Interviewer: The target is a PTS sugar transporter protein from Enterococcus, with this sequence: MEGREQVCFQLISNAGAARSACFEAIRHFKQGATDKGQELLKTSDNYYTEAHSWHGQLVKQEAGGDTVWMSLLLTHAEDLMMSAELTKAFAQEFIDLHQEVAQLKQVVQQLVPVAEY

The starting design is a 70-residue minibinder: SARRLLREFFRKTKEAGVDIYDRGWLLDSLRLLRRVLGEAGISDDEFRRIFDEYFGDDEELRREFERVVF

Folding the sequences together gives this model.
Amino acid sequence: MEGREQVCFQLISNAGAARSACFEAIRHFKQGATDKGQELLKTSDNYYTEAHSWHGQLVKQEAGGDTVWMSLLLTHAEDLMMSAELTKAFAQEFIDLHQEVAQLKQVVQQLVPVAEY
Amino acid sequence: SARRLLREFFRKTKEAGVDIYDRGWLLDSLRLLRRVLGEAGISDDEFRRIFDEYFGDDEELRREFERVVF
């Protein structure tokens, strides 16, 4: 497998894995398993970086004046790239929001009166 | 080789996790890649065997793989 198909394969595998790792990270953070969640975010960053490197080859080709013609396979690969990028950004926002909610819950619990007689 | 790339794909996917609510990207990817893998010398039977090496213990995913891809 060479050329365009290899690039598409690498885009799909790395972007798809990056995307899935983000969803799994969110799930683990919500369950209080923050170590596993952080591991999955690192996994996602590594796979997305790899996908971005492969995608750069197509960008270089097009910018150099050699048109990158689309196929359904390449469109699927591009969709996964964008989906992974967006999912990574939202994963961070959801994790930050969850942490803020958890901190507020602790404050509220501290304001609850000590056991009444 | 294509075989190595497919094994790496499945290894990365297994490491990342496959959510029951979000496996459509995987199944659609494999459906689109089936022909490319075949042209690269990976038969449908070998494709199934490699899939089973990584995901054979996930019965629901295995059923969907067979239904969607083949």

Where do the two meet?

Designer: On a mostly helical surface of the target. Binder helix 1 lays its F9 against target F9, I12 and S13, while its K12 hydrogen-bonds to target N14. From binder helix 2, W25, L32 and L33 cover a patch that includes target L72, L73 and L80, and binder S29 hydrogen-bonds to target H76. The loop between these helices lies near target E24 and R27. All structures and binding effects here are predicted by computation, not measured.

Interviewer: The first candidate is L33→Y/A40→M. What happens?

Designer: The modelled interaction gets weaker. Both changes are in helix 2. Tyrosine keeps the leucine's contacts with target F9 and L73 and adds I12, while methionine reaches target E5. Some new contacts form elsewhere, but binder A2 and L5 lose target M1, and binder L6 loses target F9. The added bulk may shift helix 1. The starting design remains the parent, the one the next candidate is built on.

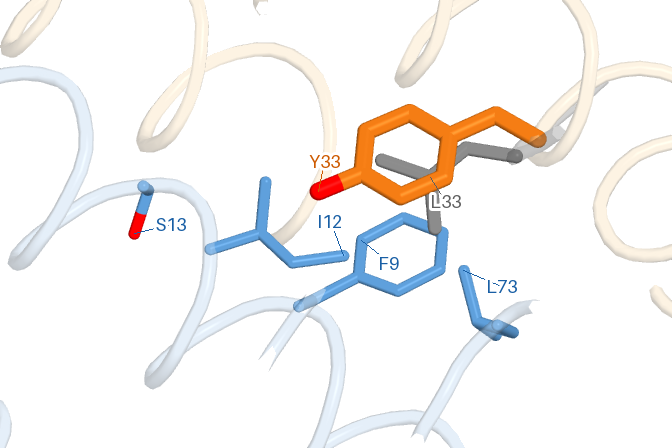
Binder L33→Y, with the old side chain in gray, the new one in orange, and target F9, I12, S13 and L73 in blue. Each close-up shows one of several predicted models, with close polar atoms joined by dashes; only those that persist from model to model count as bonds in the text.

Interviewer: What about K12→E/V18→A?

Designer: Computed binding goes down sharply. In the parent, binder K12 bonds to target N14 and rests against Y47, while V18 in the binder loop only grazes target E24. The candidate cannot be placed reliably, so there are no new contacts to read. Reversing the lysine's charge is a plausible cause, though it is not isolated.

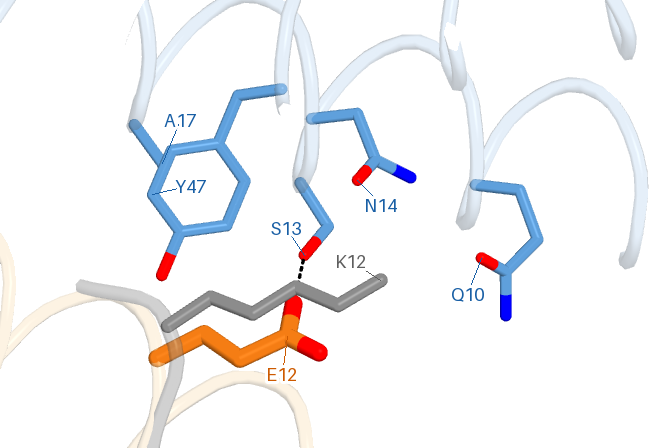
Binder K12→E beside target Q10, S13, N14, A17 and Y47.

Interviewer: And Y21→E/E39→R?

Designer: The calculation favors it, and it becomes the parent. Binder E39, in helix 2, sits close to another acid, target E5, and arginine turns that repulsion into a salt bridge. Binder position 21 has no stable contact before or after, so the charge swap is the likelier source of the gain. Elsewhere, binder D19 loses its salt bridge to target R27.

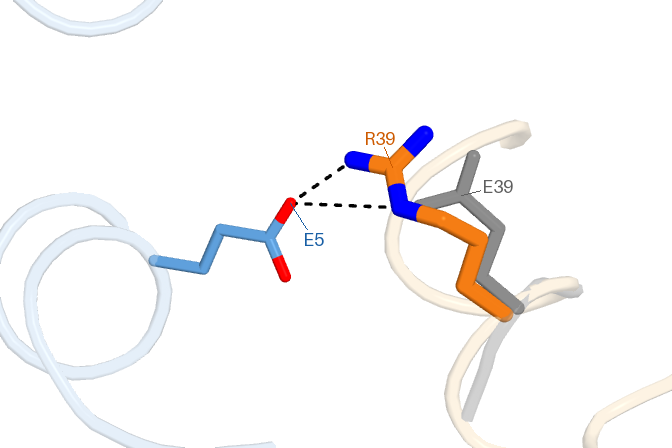
Binder E39→R beside target E5.

Interviewer: How does S29→D fare on that parent?

Designer: It is predicted to be strongly deleterious. The serine in helix 2 hydrogen-bonds to target H76, and with aspartate no trustworthy arrangement of the complex emerges. A charge may be costly to bury among the nonpolar side chains nearby.

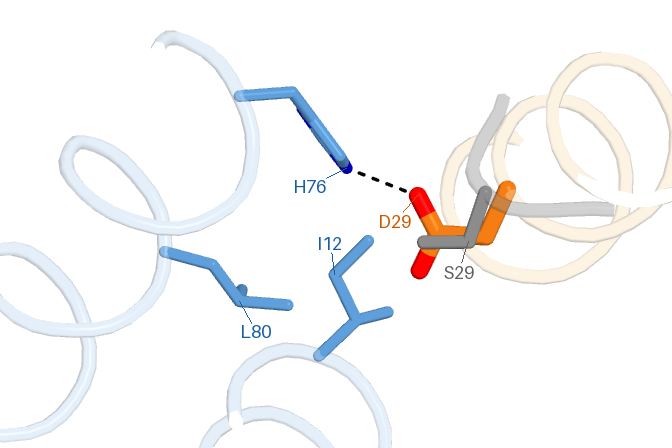
Binder S29→D with target I12, H76 and L80.

Interviewer: What does F9→Y/K12→M do?

Designer: The modelled interaction gets much weaker. Tyrosine adds a hydroxyl to a helix 1 ring that fits against target F9, I12 and S13, and methionine removes the amino group that bonds to target N14. Either could matter, but the binder's placement is too uncertain to say.

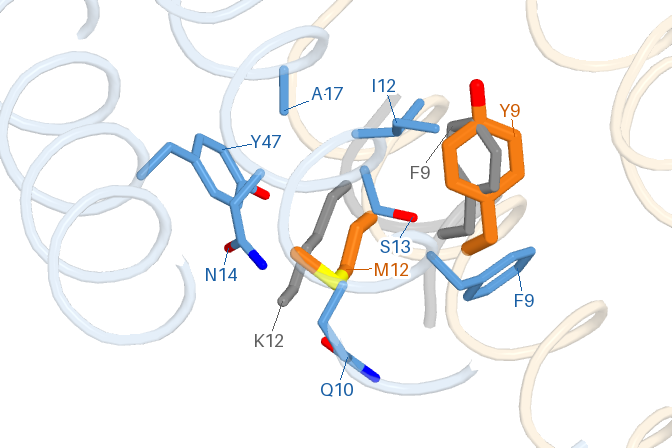
Binder F9→Y/K12→M among target F9, Q10, I12, S13, N14, A17 and Y47.

Interviewer: What about T13→R?

Designer: Computed binding goes up, and the change is carried forward. The threonine in helix 1 only brushes target A17. Arginine lies along target G16 and A17 and hydrogen-bonds to S20, so those small residues seem to leave room for a long chain with a polar tip. Helix 2 adjusts too: binder W25 trades target G16 for H76 and D79, and binder L33 trades target L73 for I12.

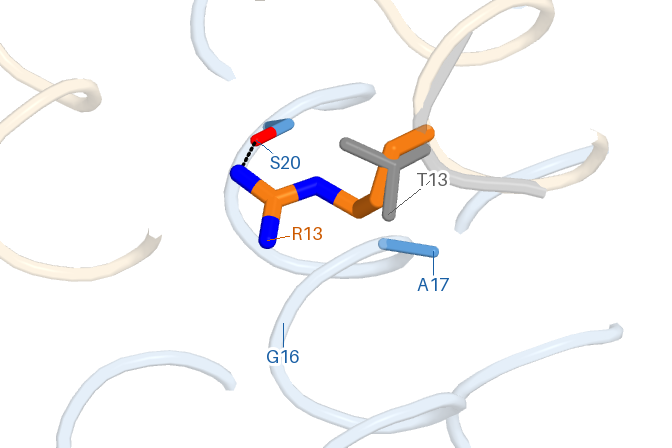
Binder T13→R with target G16, A17 and S20.

Interviewer: And R13→F/D22→R?

Designer: This pair is disfavored by the calculation. Phenylalanine covers target S13, G16 and A17 but cannot hydrogen-bond to S20. In helix 2, binder D22 has a salt bridge to target R19 and its own bond to S20, and arginine gives up both for contact with target F23. The lost polar links probably matter, though the blame cannot be divided.

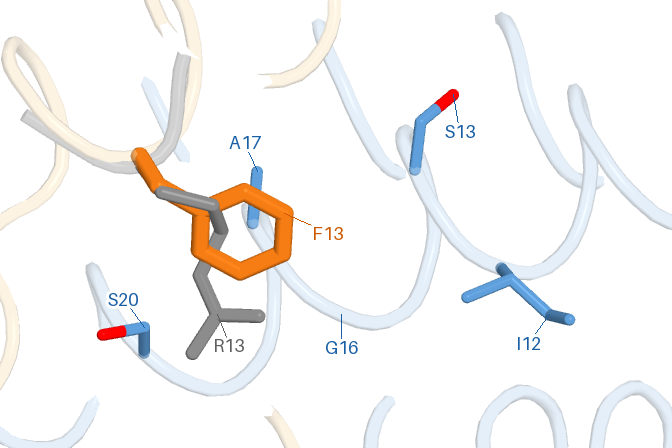
Binder R13→F with target I12, S13, G16, A17 and S20.

Interviewer: What comes of L33→F?

Designer: Computed binding goes down. Phenylalanine touches the same target residues as leucine, F9 and I12, so the contacts do not explain the drop. Together with the earlier tyrosine candidate, it suggests that this spot suits leucine's shape better than an aromatic ring.

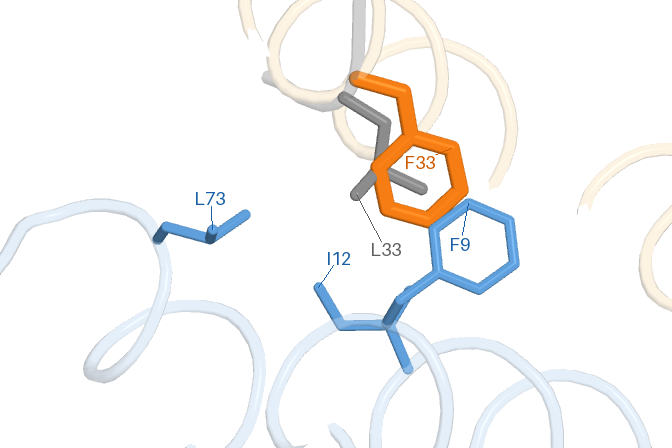
Binder L33→F near target F9, I12 and L73.

Interviewer: How does S29→D behave now that the parent carries R13?

Designer: The modelled interaction gets weaker, though less drastically than before. Aspartate keeps the bond to target H76 and touches I12. However, binder W25 loses target D79 and L80, and binder R13 loses target A17. The carboxylate appears to disturb its neighbours' fit in a way that the small, neutral serine does not.

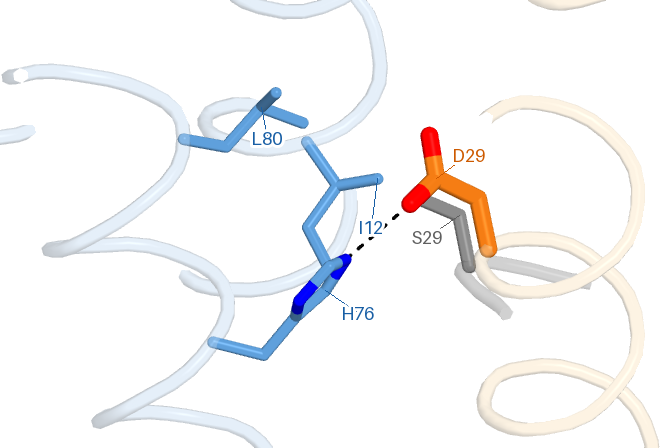
Binder S29→D beside target I12, H76 and L80.

Interviewer: And E21→D?

Designer: It is predicted to be neutral, and the parent keeps E21. This loop glutamate only skims target R19, and the shorter aspartate has no lasting contact, so there seems little to lose.

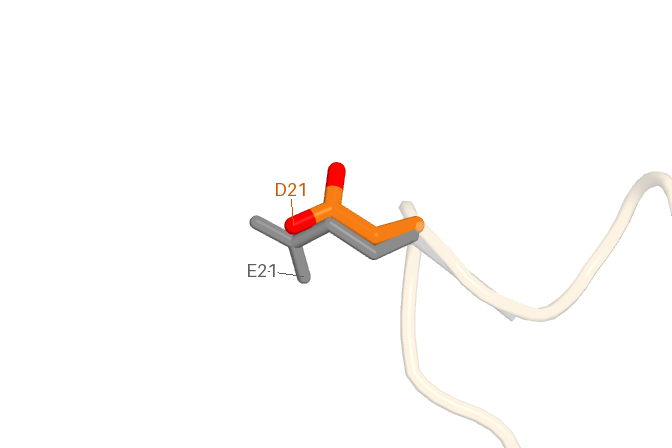
Binder E21→D, with no target residue close enough to be drawn.

Interviewer: What about K12→A/D19→E?

Designer: The calculation disfavors it. Alanine still touches target Y47 but loses the hydrogen bond to N14. In the binder loop, glutamate gains a salt bridge to target R27, yet remains beside the like charge of target E24. Every candidate that replaces binder K12 so far fares worse, which points to the N14 bond, although each carries a second change.

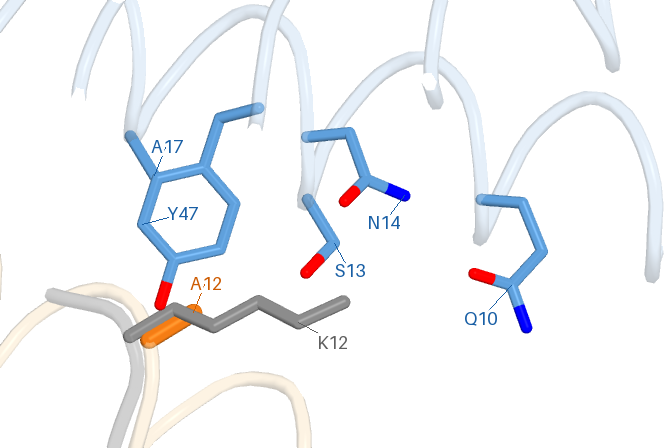
Binder K12→A with target Q10, S13, N14, A17 and Y47.

Interviewer: What does D19→N do?

Designer: The modelled interaction gets stronger, making this the new parent. Asparagine is about the size of aspartate, but it is neutral and can donate hydrogen bonds. It bonds to target E24 instead of repelling it, and also to the side chain and backbone of target S20. The backbone of binder E21 now bonds to target R19. These gains apparently outweigh binder D22 losing its salt bridge to target R19 and its bond to S20.

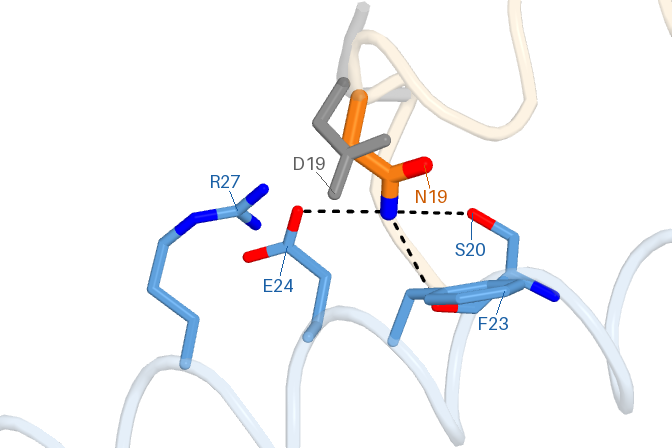
Binder D19→N with target S20, F23, E24 and R27.

Interviewer: And D22→R by itself?

Designer: Computed binding falls. The parent's aspartate rests against target S20, whereas arginine touches target F23 and brings a positive charge near target R19. The binder loop also loses its hydrogen bonds from N19 to target S20 and from E21 to target R19.

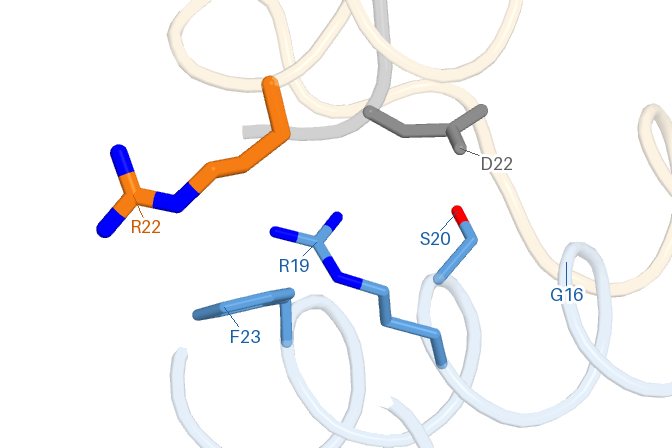
Binder D22→R near target G16, R19, S20 and F23.

Interviewer: How about D22→V?

Designer: It is heavily disfavored by the calculation. Valine contacts both target S20 and F23, but the same loop bonds vanish. Since valine is uncharged, repulsion cannot explain both results. More likely, aspartate at the start of helix 2 helps hold the loop in position.

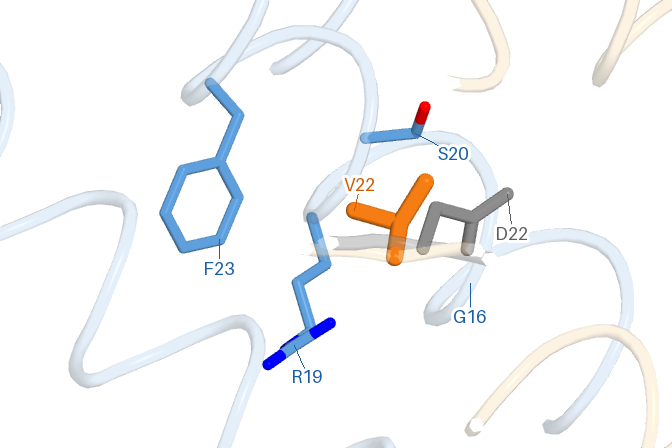
Binder D22→V near target G16, R19, S20 and F23.

Interviewer: What happens with E15→N?

Designer: Computed binding is about unchanged, so the parent stays. The glutamate in helix 1 touches target T43 and hydrogen-bonds to Y47, while asparagine makes only glancing contact with target L40 and Y47. That bond seems to contribute little.

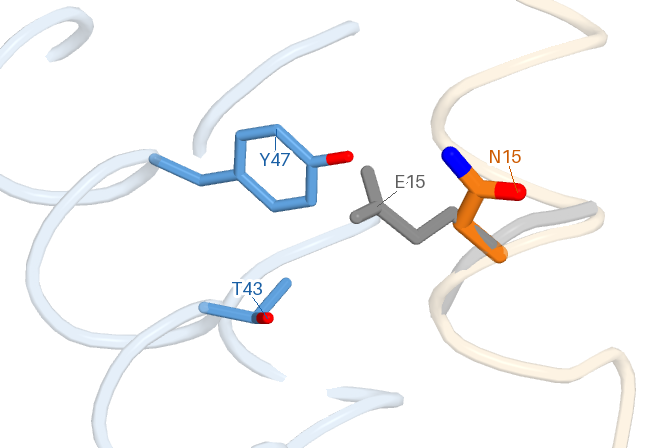
Binder E15→N with target T43 and Y47.

Interviewer: And E15→F/I20→M?

Designer: The pair is predicted to be deleterious. Phenylalanine keeps target T43 without the Y47 bond, and binder loop position 20 has no stable contact either way. Binder N19 fits less closely against target E24, although binder R13 regains target A17 and binder D22 its salt bridge to target R19. As the Y47 bond looks dispensable, the contacts offer no clear cause.

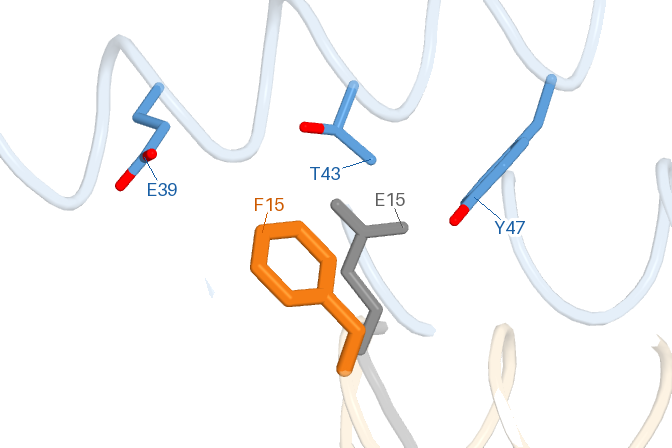
Binder E15→F with target E39, T43 and Y47.

Interviewer: Which design comes out best overall?

Designer: The one carrying T13→R/D19→N/Y21→E/E39→R. Its modelled interaction is far stronger than the starting design's, and its interface is predicted with confidence. Its sequence is: SARRLLREFFRKRKEAGVNIEDRGWLLDSLRLLRRVLGRAGISDDEFRRIFDEYFGDDEELRREFERVVF

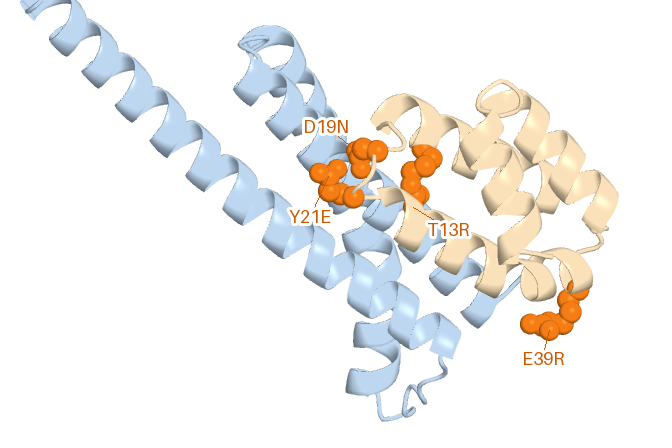
The whole final complex, with the target in pale blue, the binder in pale orange and the side chains that differ from the start as orange spheres.

Interviewer: So what does this target want from a binder?

Designer: The predictions favor a snug nonpolar core with well-matched polar edges. Binder F9 and L33 cover target F9 and I12, while binder W25 and L32 flank target H76, whose preferred partner is a small, neutral serine at binder position 29. Around that core, they favor arginine at binder 13 over target G16, a neutral amide at binder 19 for target S20 and E24, and aspartate at binder 22. Lysine at binder 12 for target N14 and arginine at binder 39 for target E5 also look useful, though that evidence comes from paired changes.

On the binder, positions 15 and 21 tolerate the polar swaps tried. The predictions argue against aromatic rings at 33, aspartate at 29, arginine or valine at 22, and acids facing target E24 or, probably, E5.